Target: elongation factor Ts from Candidatus Giovannonibacteria (possibly one domain of it): MADLSKELIQELRAKTGVSVMAIKKALDKTGGDTKKALEFLKDEASIVAAKKSDRETKAGIIQSYIHSGRIGVLVKLRCETDFVAKNEEFQTLAREIAMQIASSEAEDVRSLMNEQYIRNPSLSVSQYLKEAIGKFGENIEIAAFQKLEL

Starting antibody Fv, with VH and VL each numbered sequentially: VH: QVQLVQSGAEVKKPGSSVKVSCKASGGTFSDLIISWVRQAPGQGLEWMGGILPRLGITNYAQKFQGRVTITADESTSTAYMELSSLRSEDTAVYYCARLPDYDEGTSSSSLLALDIWGQGTTVTVSS VL: QSALTQPASVSASPGQSITISCTGTSSNIGAYDSVSWYQQHPGKAPKLLIFDVSRRLSGVSHRFSGSKSGNTASLTISGLQAEDEADYYCASDDEDEGGVFGTGTKVTVL

This is the structural model for those sequences.
Amino acid sequence: MADLSKELIQELRAKTGVSVMAIKKALDKTGGDTKKALEFLKDEASIVAAKKSDRETKAGIIQSYIHSGRIGVLVKLRCETDFVAKNEEFQTLAREIAMQIASSEAEDVRSLMNEQYIRNPSLSVSQYLKEAIGKFGENIEIAAFQKLEL
Amino acid sequence: QVQLVQSGAEVKKPGSSVKVSCKASGGTFSDLIISWVRQAPGQGLEWMGGILPRLGITNYAQKFQGRVTITADESTSTAYMELSSLRSEDTAVYYCARLPDYDEGTSSSSLLALDIWGQGTTVTVSS
Amino acid sequence: QSALTQPASVSASPGQSITISCTGTSSNIGAYDSVSWYQQHPGKAPKLLIFDVSRRLSGVSHRFSGSKSGNTASLTISGLQAEDEADYYCASDDEDEGGVFGTGTKVTVL
């Protein structure tokens, strides 16, 4: 049972990226049910994202991604503070979104947001962004992207 | 509304470590970005790093990378800064300070728009 | 590592205006609209006056104003008063250093 708990925590951390403490809280509240714990964490993230959705985003990064020299992406990912913008986990988020764009036929941000997230198909890109907003506690926007293909 | 109260002065020997606490009251601790800034006697201000307690997300100034550890305990609404391998040039007043809270009507993207400061903690490193 | 450059001292008589310069680089003041200004009286913590180049913190006198042009920011104190005698620091976000403070300016009221 202890080893299964550790495995469940690791699985949820891989899927959500939230702290071990938050995952333990979700598992405790849901009686160790992984599926119910995941839904609990998604609901929490959506509530936080809704509360922050009107906040101005003046900070962020432009992140590049090149796939095999044949696909090039630039994404503008905005957040509220330079503190978050300079953090490695935020920069990883921007890279993941750039990789999604590279694999996508979306022509605008709205269409991209409705896609299944390739790395976790149980989420839309929109939901993936909401979970990031819940993690960082700041509003986050995909402001723009550009893509070139050979 | 938000107040930051720091632990008391410390006298340390070279090579030891110091851990300064910063207790927040008022406001929501998990959403406060807490920064640490030091000031050596007769000198200017120096940003050391900061933490967002919600996930323990940290950024450190390059000068202090490897020697400073910033942590937070949400249950006590307290941030900590630990500086290791102390030298005499680490003698300074150490401040904690927060970035503005959007819910209090002020917002800024700036890392150094620190609107509320602790009282400071004097750390003296002498043999 | 690199500090923003300020004059070491500035003095003027009560009622006069002074301007404190803060010179950085294209990596900090030139790249960000993030300049902050702090006032520090002896033995006290710094007090934020101005942030985001020109925004005054609530409760700060309208005698304080901030601006920037290129890589140089400025704090202007109009109608100088005795309580304005203090050290003043600028600060900016920086591409590489995270954030940097200025060297500081001692303001003396004659």

All structures and effects reported here come from computer prediction, not measurement.

## Mutant 1

Q: VH Leu52 rests against target Phe136, and VH Ser109 makes a backbone hydrogen bond with target Asp82. Is VH L52Q+S109I likely to harm binding?

A: No, it is likely neutral, so the start remains the working design. Gln52 only grazes the target, while Ile109 keeps the backbone bond and meets target Lys58 and Ala59. A loss and a gain may cancel.

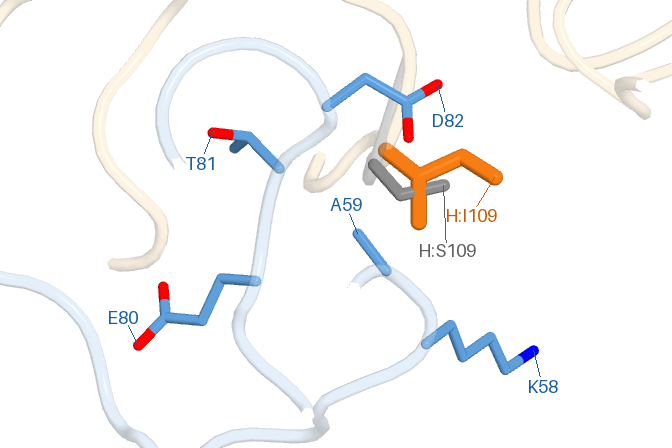
VH S109I near target Lys58, Ala59 and Asp82, with the old side chain gray, the new one orange and target residues blue. Throughout, dashed lines are the polar contacts of just the one model drawn; only those that persist from model to model count as bonds in the text.

## Mutant 2

Q: VH Gly50 lies just within reach of target Phe83. VH G50F: keep or toss?

A: Toss; predicted binding worsens greatly. The complex cannot be modelled reliably, perhaps because there is no room for a ring here.

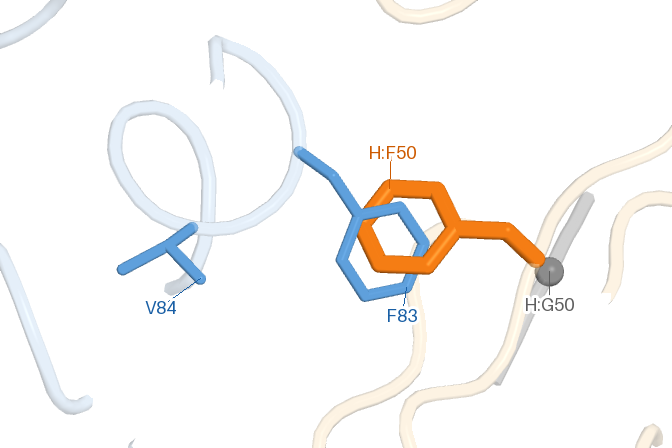
VH G50F laid onto the earlier pose, near target Phe83 and Val84.

## Mutant 3

Q: VH Ile33 sits against target Phe83, and VH Ser110 brushes target Asp82. Assume VH I33Q+S110Q is introduced. Is binding predicted to drop?

A: Yes, so both edits are discarded. Gln33 still contacts Phe83 and hydrogen-bonds to target Thr81, while Gln110 stays peripheral. A polar amide may suit the ring less than isoleucine does, but neither edit is isolated.

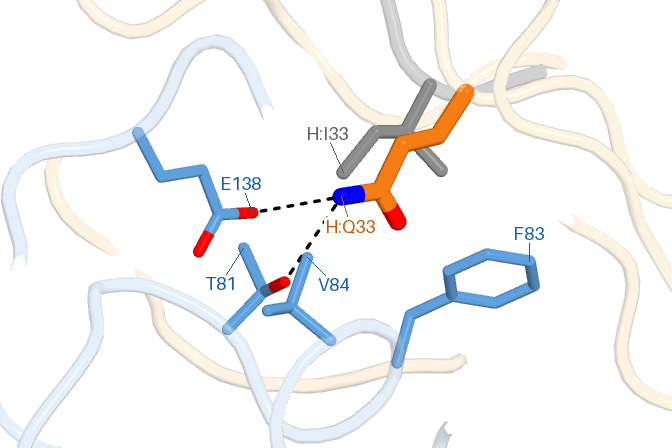
VH I33Q near target Thr81 and Phe83.

## Mutant 4

Q: VH Asn59 touches target Phe83 and Asn87 and hydrogen-bonds to the Phe83 backbone. Is VH N59M likely to hurt binding?

A: No, it is likely neutral, and Asn59 stays. Methionine lies against target Phe83 and Lys86. This packing may offset the loss of its predecessor's hydrogen bond and of others from VH Thr58 and VL Tyr32.

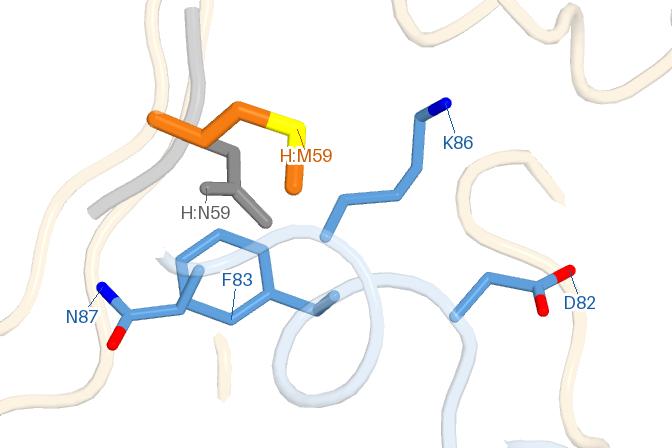
VH N59M near target Phe83, Lys86 and Asn87.

## Mutant 5

Q: VH Gly50 has only a glancing contact with target Phe83. VH G50R: keep or toss?

A: Toss; binding is predicted to fall sharply, and no trustworthy pose emerges. Since arginine and phenylalanine fare alike, bulk is the likely problem.

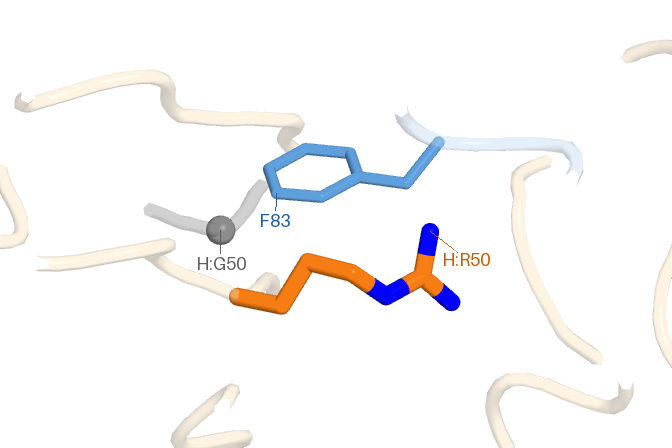
VH G50R with target Phe83.

## Mutant 6

Q: VH Leu52, in CDR-H2, leans on target Phe136. With VH L52K, is binding predicted to drop?

A: No, it is predicted to rise, and this becomes the working design. Lys52 forms a salt bridge with target Glu138 and hydrogen-bonds to the backbone of target Phe136 and Gly137. A long, positive side chain seems to suit this loop's carbonyls and acid. Elsewhere, VH Asp101 pairs with target Arg55, and VH Tyr102 bonds to the backbone of target Glu56.

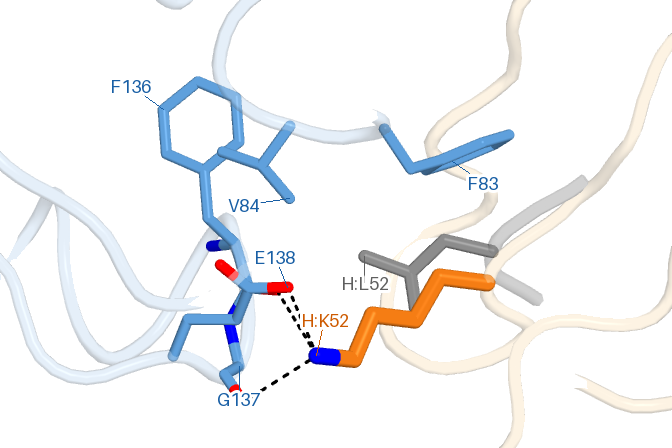
VH L52K near target Phe136, Gly137 and Glu138.

## Mutant 7

Q: VH Thr58 makes a backbone hydrogen bond to target Asn87, and VH Leu111 contacts target Phe83. Is VH T58K+L111I likely to harm binding?

A: No, it is likely beneficial, and both edits join the working design. Lys58 keeps the backbone bond, while Ile111 spreads across target Asp82, Phe83 and Lys86. VH Asp103 loses its salt bridge to target Arg55. Broader packing on the helix could explain the gain, though the edits' contributions cannot be separated.

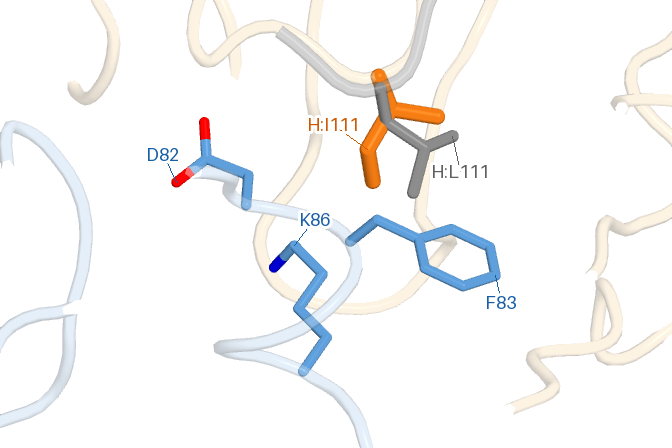
VH L111I near target Asp82, Phe83 and Lys86.

## Mutant 8

Q: VH Ile33 now touches target Thr81 and Phe83. VH I33Y: keep or toss?

A: Toss; predicted binding worsens. Tyr33 hydrogen-bonds to target Glu138, but VH Lys52 loses its salt bridge to that residue. The larger side chain probably competes with the lysine.

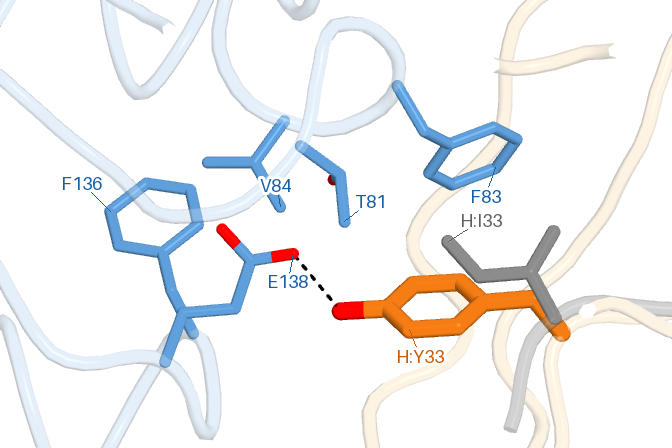
VH I33Y near target Thr81, Phe83 and Glu138.

## Mutant 9

Q: VH Tyr102 lies along target Arg55 and Glu56 and hydrogen-bonds to the Glu56 backbone. Assume VH Y102D is made. Is binding predicted to drop?

A: Yes, so Tyr102 stays. Aspartate retains only the Arg55 contact, without a salt bridge. It probably lacks the reach and surface to span this loop.

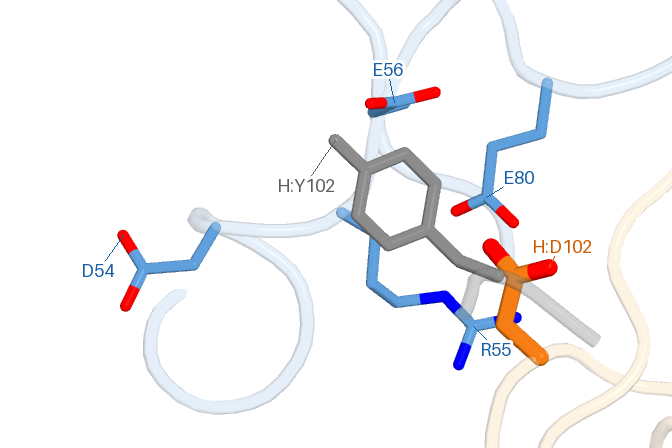
VH Y102D near target Arg55 and Glu56.

## Mutant 10

Q: VL Asp93 presses against target Asp82, placing two negative charges together. Is VL D93A likely to harm binding?

A: Yes, likely harmful, and it is discarded. Alanine hardly reaches Asp82, and VH Ile111 loses contact with target Asp82 and Lys86. The support Asp93 gives to local packing may outweigh the repulsion.

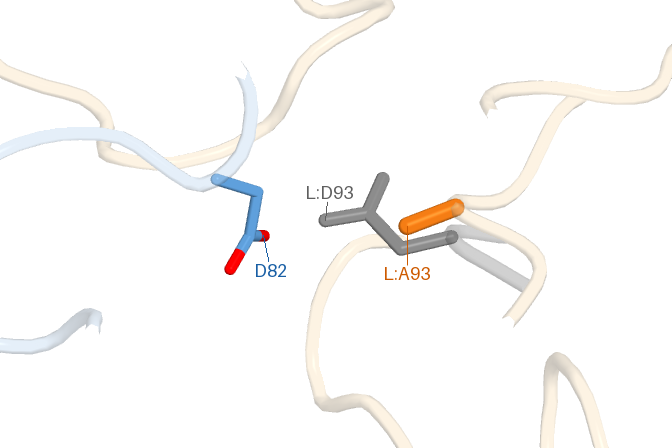
VL D93A with target Asp82.

## Mutant 11

Q: VH Ser108, in CDR-H3, skims target Thr81. VH S108H: keep or toss?

A: Toss; binding is expected to weaken. His108 only grazes target Glu80 and Thr81, and VH Leu99 loses contact with Thr81. These small shifts do not clearly explain the result.

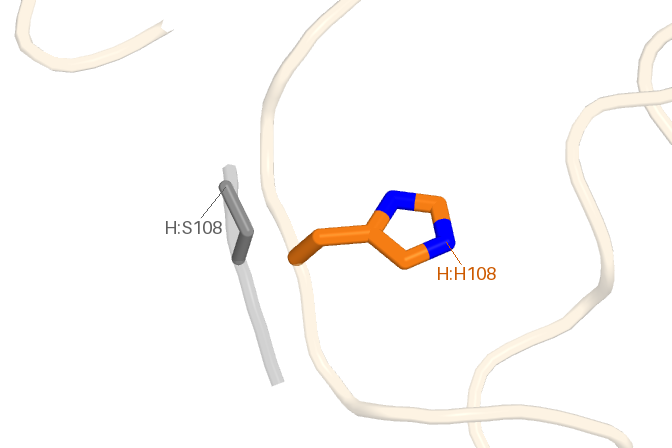
VH S108H, with no target residue close enough to draw.

## Mutant 12

Q: VH Asn59 touches target Phe83 and bonds to its backbone, while VL Gly98 brushes target Lys86. With VH N59Y + VL G98Q, is binding predicted to drop?

A: Yes, steeply, so neither edit is kept. Tyr59 bonds to the backbone of target Phe83 and Asn87, and Gln98 makes little contact. However, VH Lys52 loses its bond to target Gly137, and VH Lys58 its bond to Asn87. Added bulk may displace CDR-H2, but either edit could be responsible.

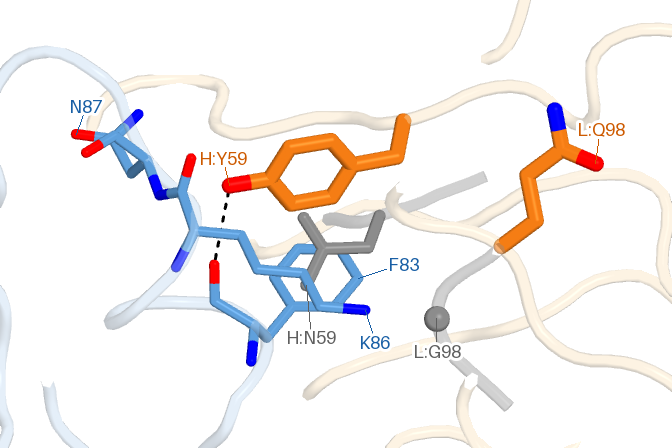
VH N59Y + VL G98Q near target Phe83, Lys86 and Asn87.

## Mutant 13

Q: VH Ile111 covers target Asp82, Phe83 and Lys86. Is VH I111D likely to hurt binding?

A: Yes, likely harmful, so Ile111 stays. Aspartate gains a salt bridge to Lys86 and a bond to the Phe83 backbone, while VL Tyr32 loses its bond to Lys86. Placing an acid against an aromatic ring and another acid probably costs more than the new bonds repay.

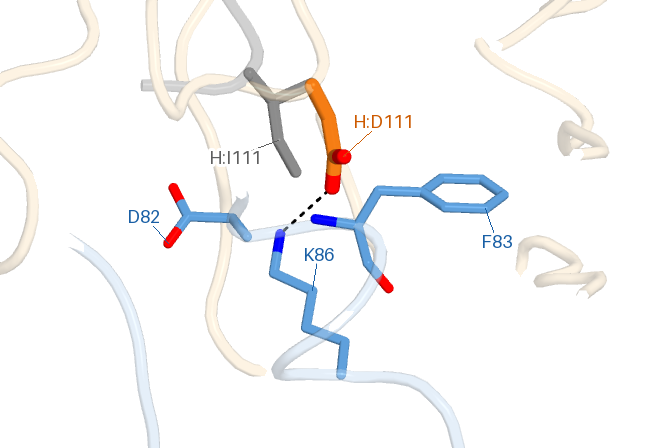
VH I111D near target Asp82, Phe83 and Lys86.

## Mutant 14

Q: VL Asp94 hydrogen-bonds through its backbone to target Lys86. VL D94Y: keep or toss?

A: Either; predicted binding is about the same, and Asp94 stays. Tyrosine makes the same backbone bond, so the side chain appears to matter little.

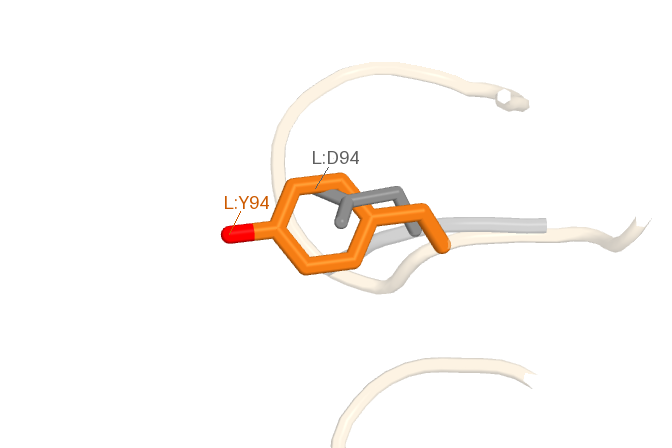
VL D94Y, with no target residue close enough to draw.

## Mutant 15

Q: VH Ser110 sits at the fringe of target Asp82. Assume VH S110E is introduced. Is binding predicted to drop?

A: No, it is predicted to stay level, and Ser110 is retained. Glutamate also makes scant contact, probably too little for the like charges to matter. This tolerance hints that I33Q causes the decline in mutant 3.

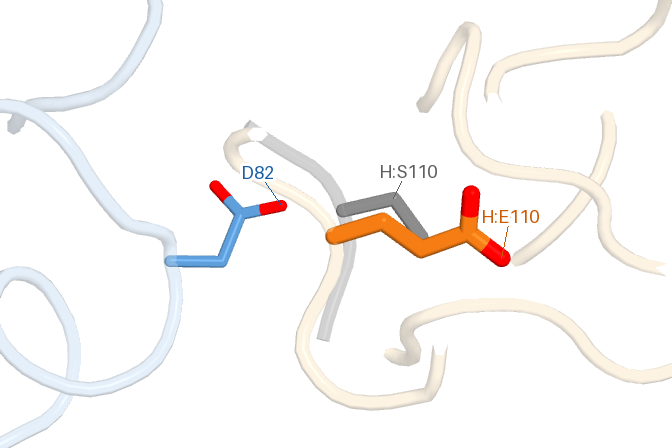
VH S110E with target Asp82.

## Mutant 16

Q: VH Ile57 nestles against target Asn87 and Phe136. Is VH I57G likely to harm binding?

A: Yes, likely very harmful, and it is discarded. Glycine only skims target Phe83 and Asn87, and VH Lys58 loses its backbone bond to Asn87. Isoleucine probably fills the space between these target residues and steadies CDR-H2.

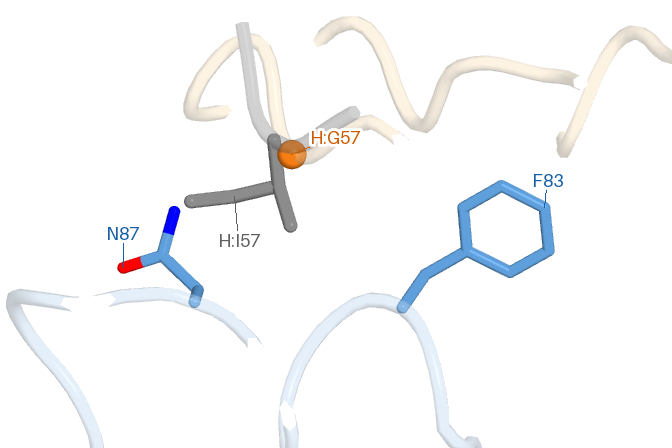
VH I57G near target Phe83 and Asn87, with the old binder laid onto the new pose.

## Mutant 17

Q: VH Leu55 contacts target Ser19 and Lys135. VH L55G: keep or toss?

A: Keep; predicted binding improves, making this the working design. Gly55 retains just a faint contact with Lys135. Lost contacts do not explain a gain, but glycine may relax the turn, and VH Arg54 and Ile57 both lie against Lys135 in the resulting model.

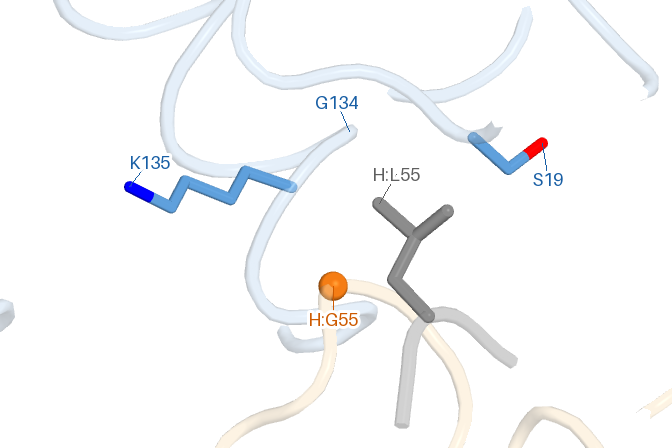
VH L55G near target Ser19, Gly134 and Lys135.

## The resulting design

The best design overall carries VH L52K+L55G+T58K+L111I. It is predicted to bind far better than the start, with a confidently modelled interface.

Its sequence: VH: QVQLVQSGAEVKKPGSSVKVSCKASGGTFSDLIISWVRQAPGQGLEWMGGIKPRGGIKNYAQKFQGRVTITADESTSTAYMELSSLRSEDTAVYYCARLPDYDEGTSSSSILALDIWGQGTTVTVSS VL: QSALTQPASVSASPGQSITISCTGTSSNIGAYDSVSWYQQHPGKAPKLLIFDVSRRLSGVSHRFSGSKSGNTASLTISGLQAEDEADYYCASDDEDEGGVFGTGTKVTVL

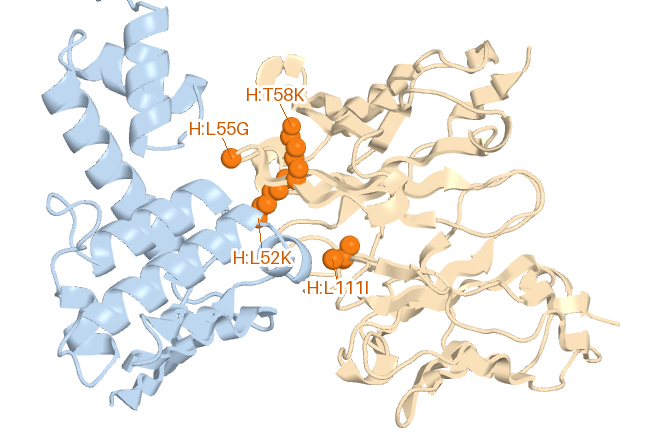
The whole final complex, with the target pale blue, the binder pale orange and side chains that differ from the start as orange spheres.

## What this target wants

Around target Phe83, the predictions favor compact hydrophobic side chains, with isoleucine at VH 33 and 111. They also favor VH Ile57 against target Asn87 and Phe136, VH Lys52 reaching target Glu138 and the neighboring backbone, and VH Tyr102 along target Arg55 and Glu56. Glycine suits VH 50 and 55.

Backbone hydrogen bonds from VH 58, VH 109 and VL 94 hold target Asn87, Asp82 and Lys86, respectively, and survive side-chain changes at those positions. VH 59 tolerates methionine, and VH 110 glutamate.

The predictions disfavor bulk at VH 50, tyrosine at VH 33, histidine at VH 108, aspartate at VH 102 or 111, and trimming VH Ile57 or VL Asp93. The pairs VH I33Q+S110Q and VH N59Y + VL G98Q also fare poorly. A new salt bridge or the removal of a like charge is not enough to improve predicted binding here when the surrounding contacts suffer.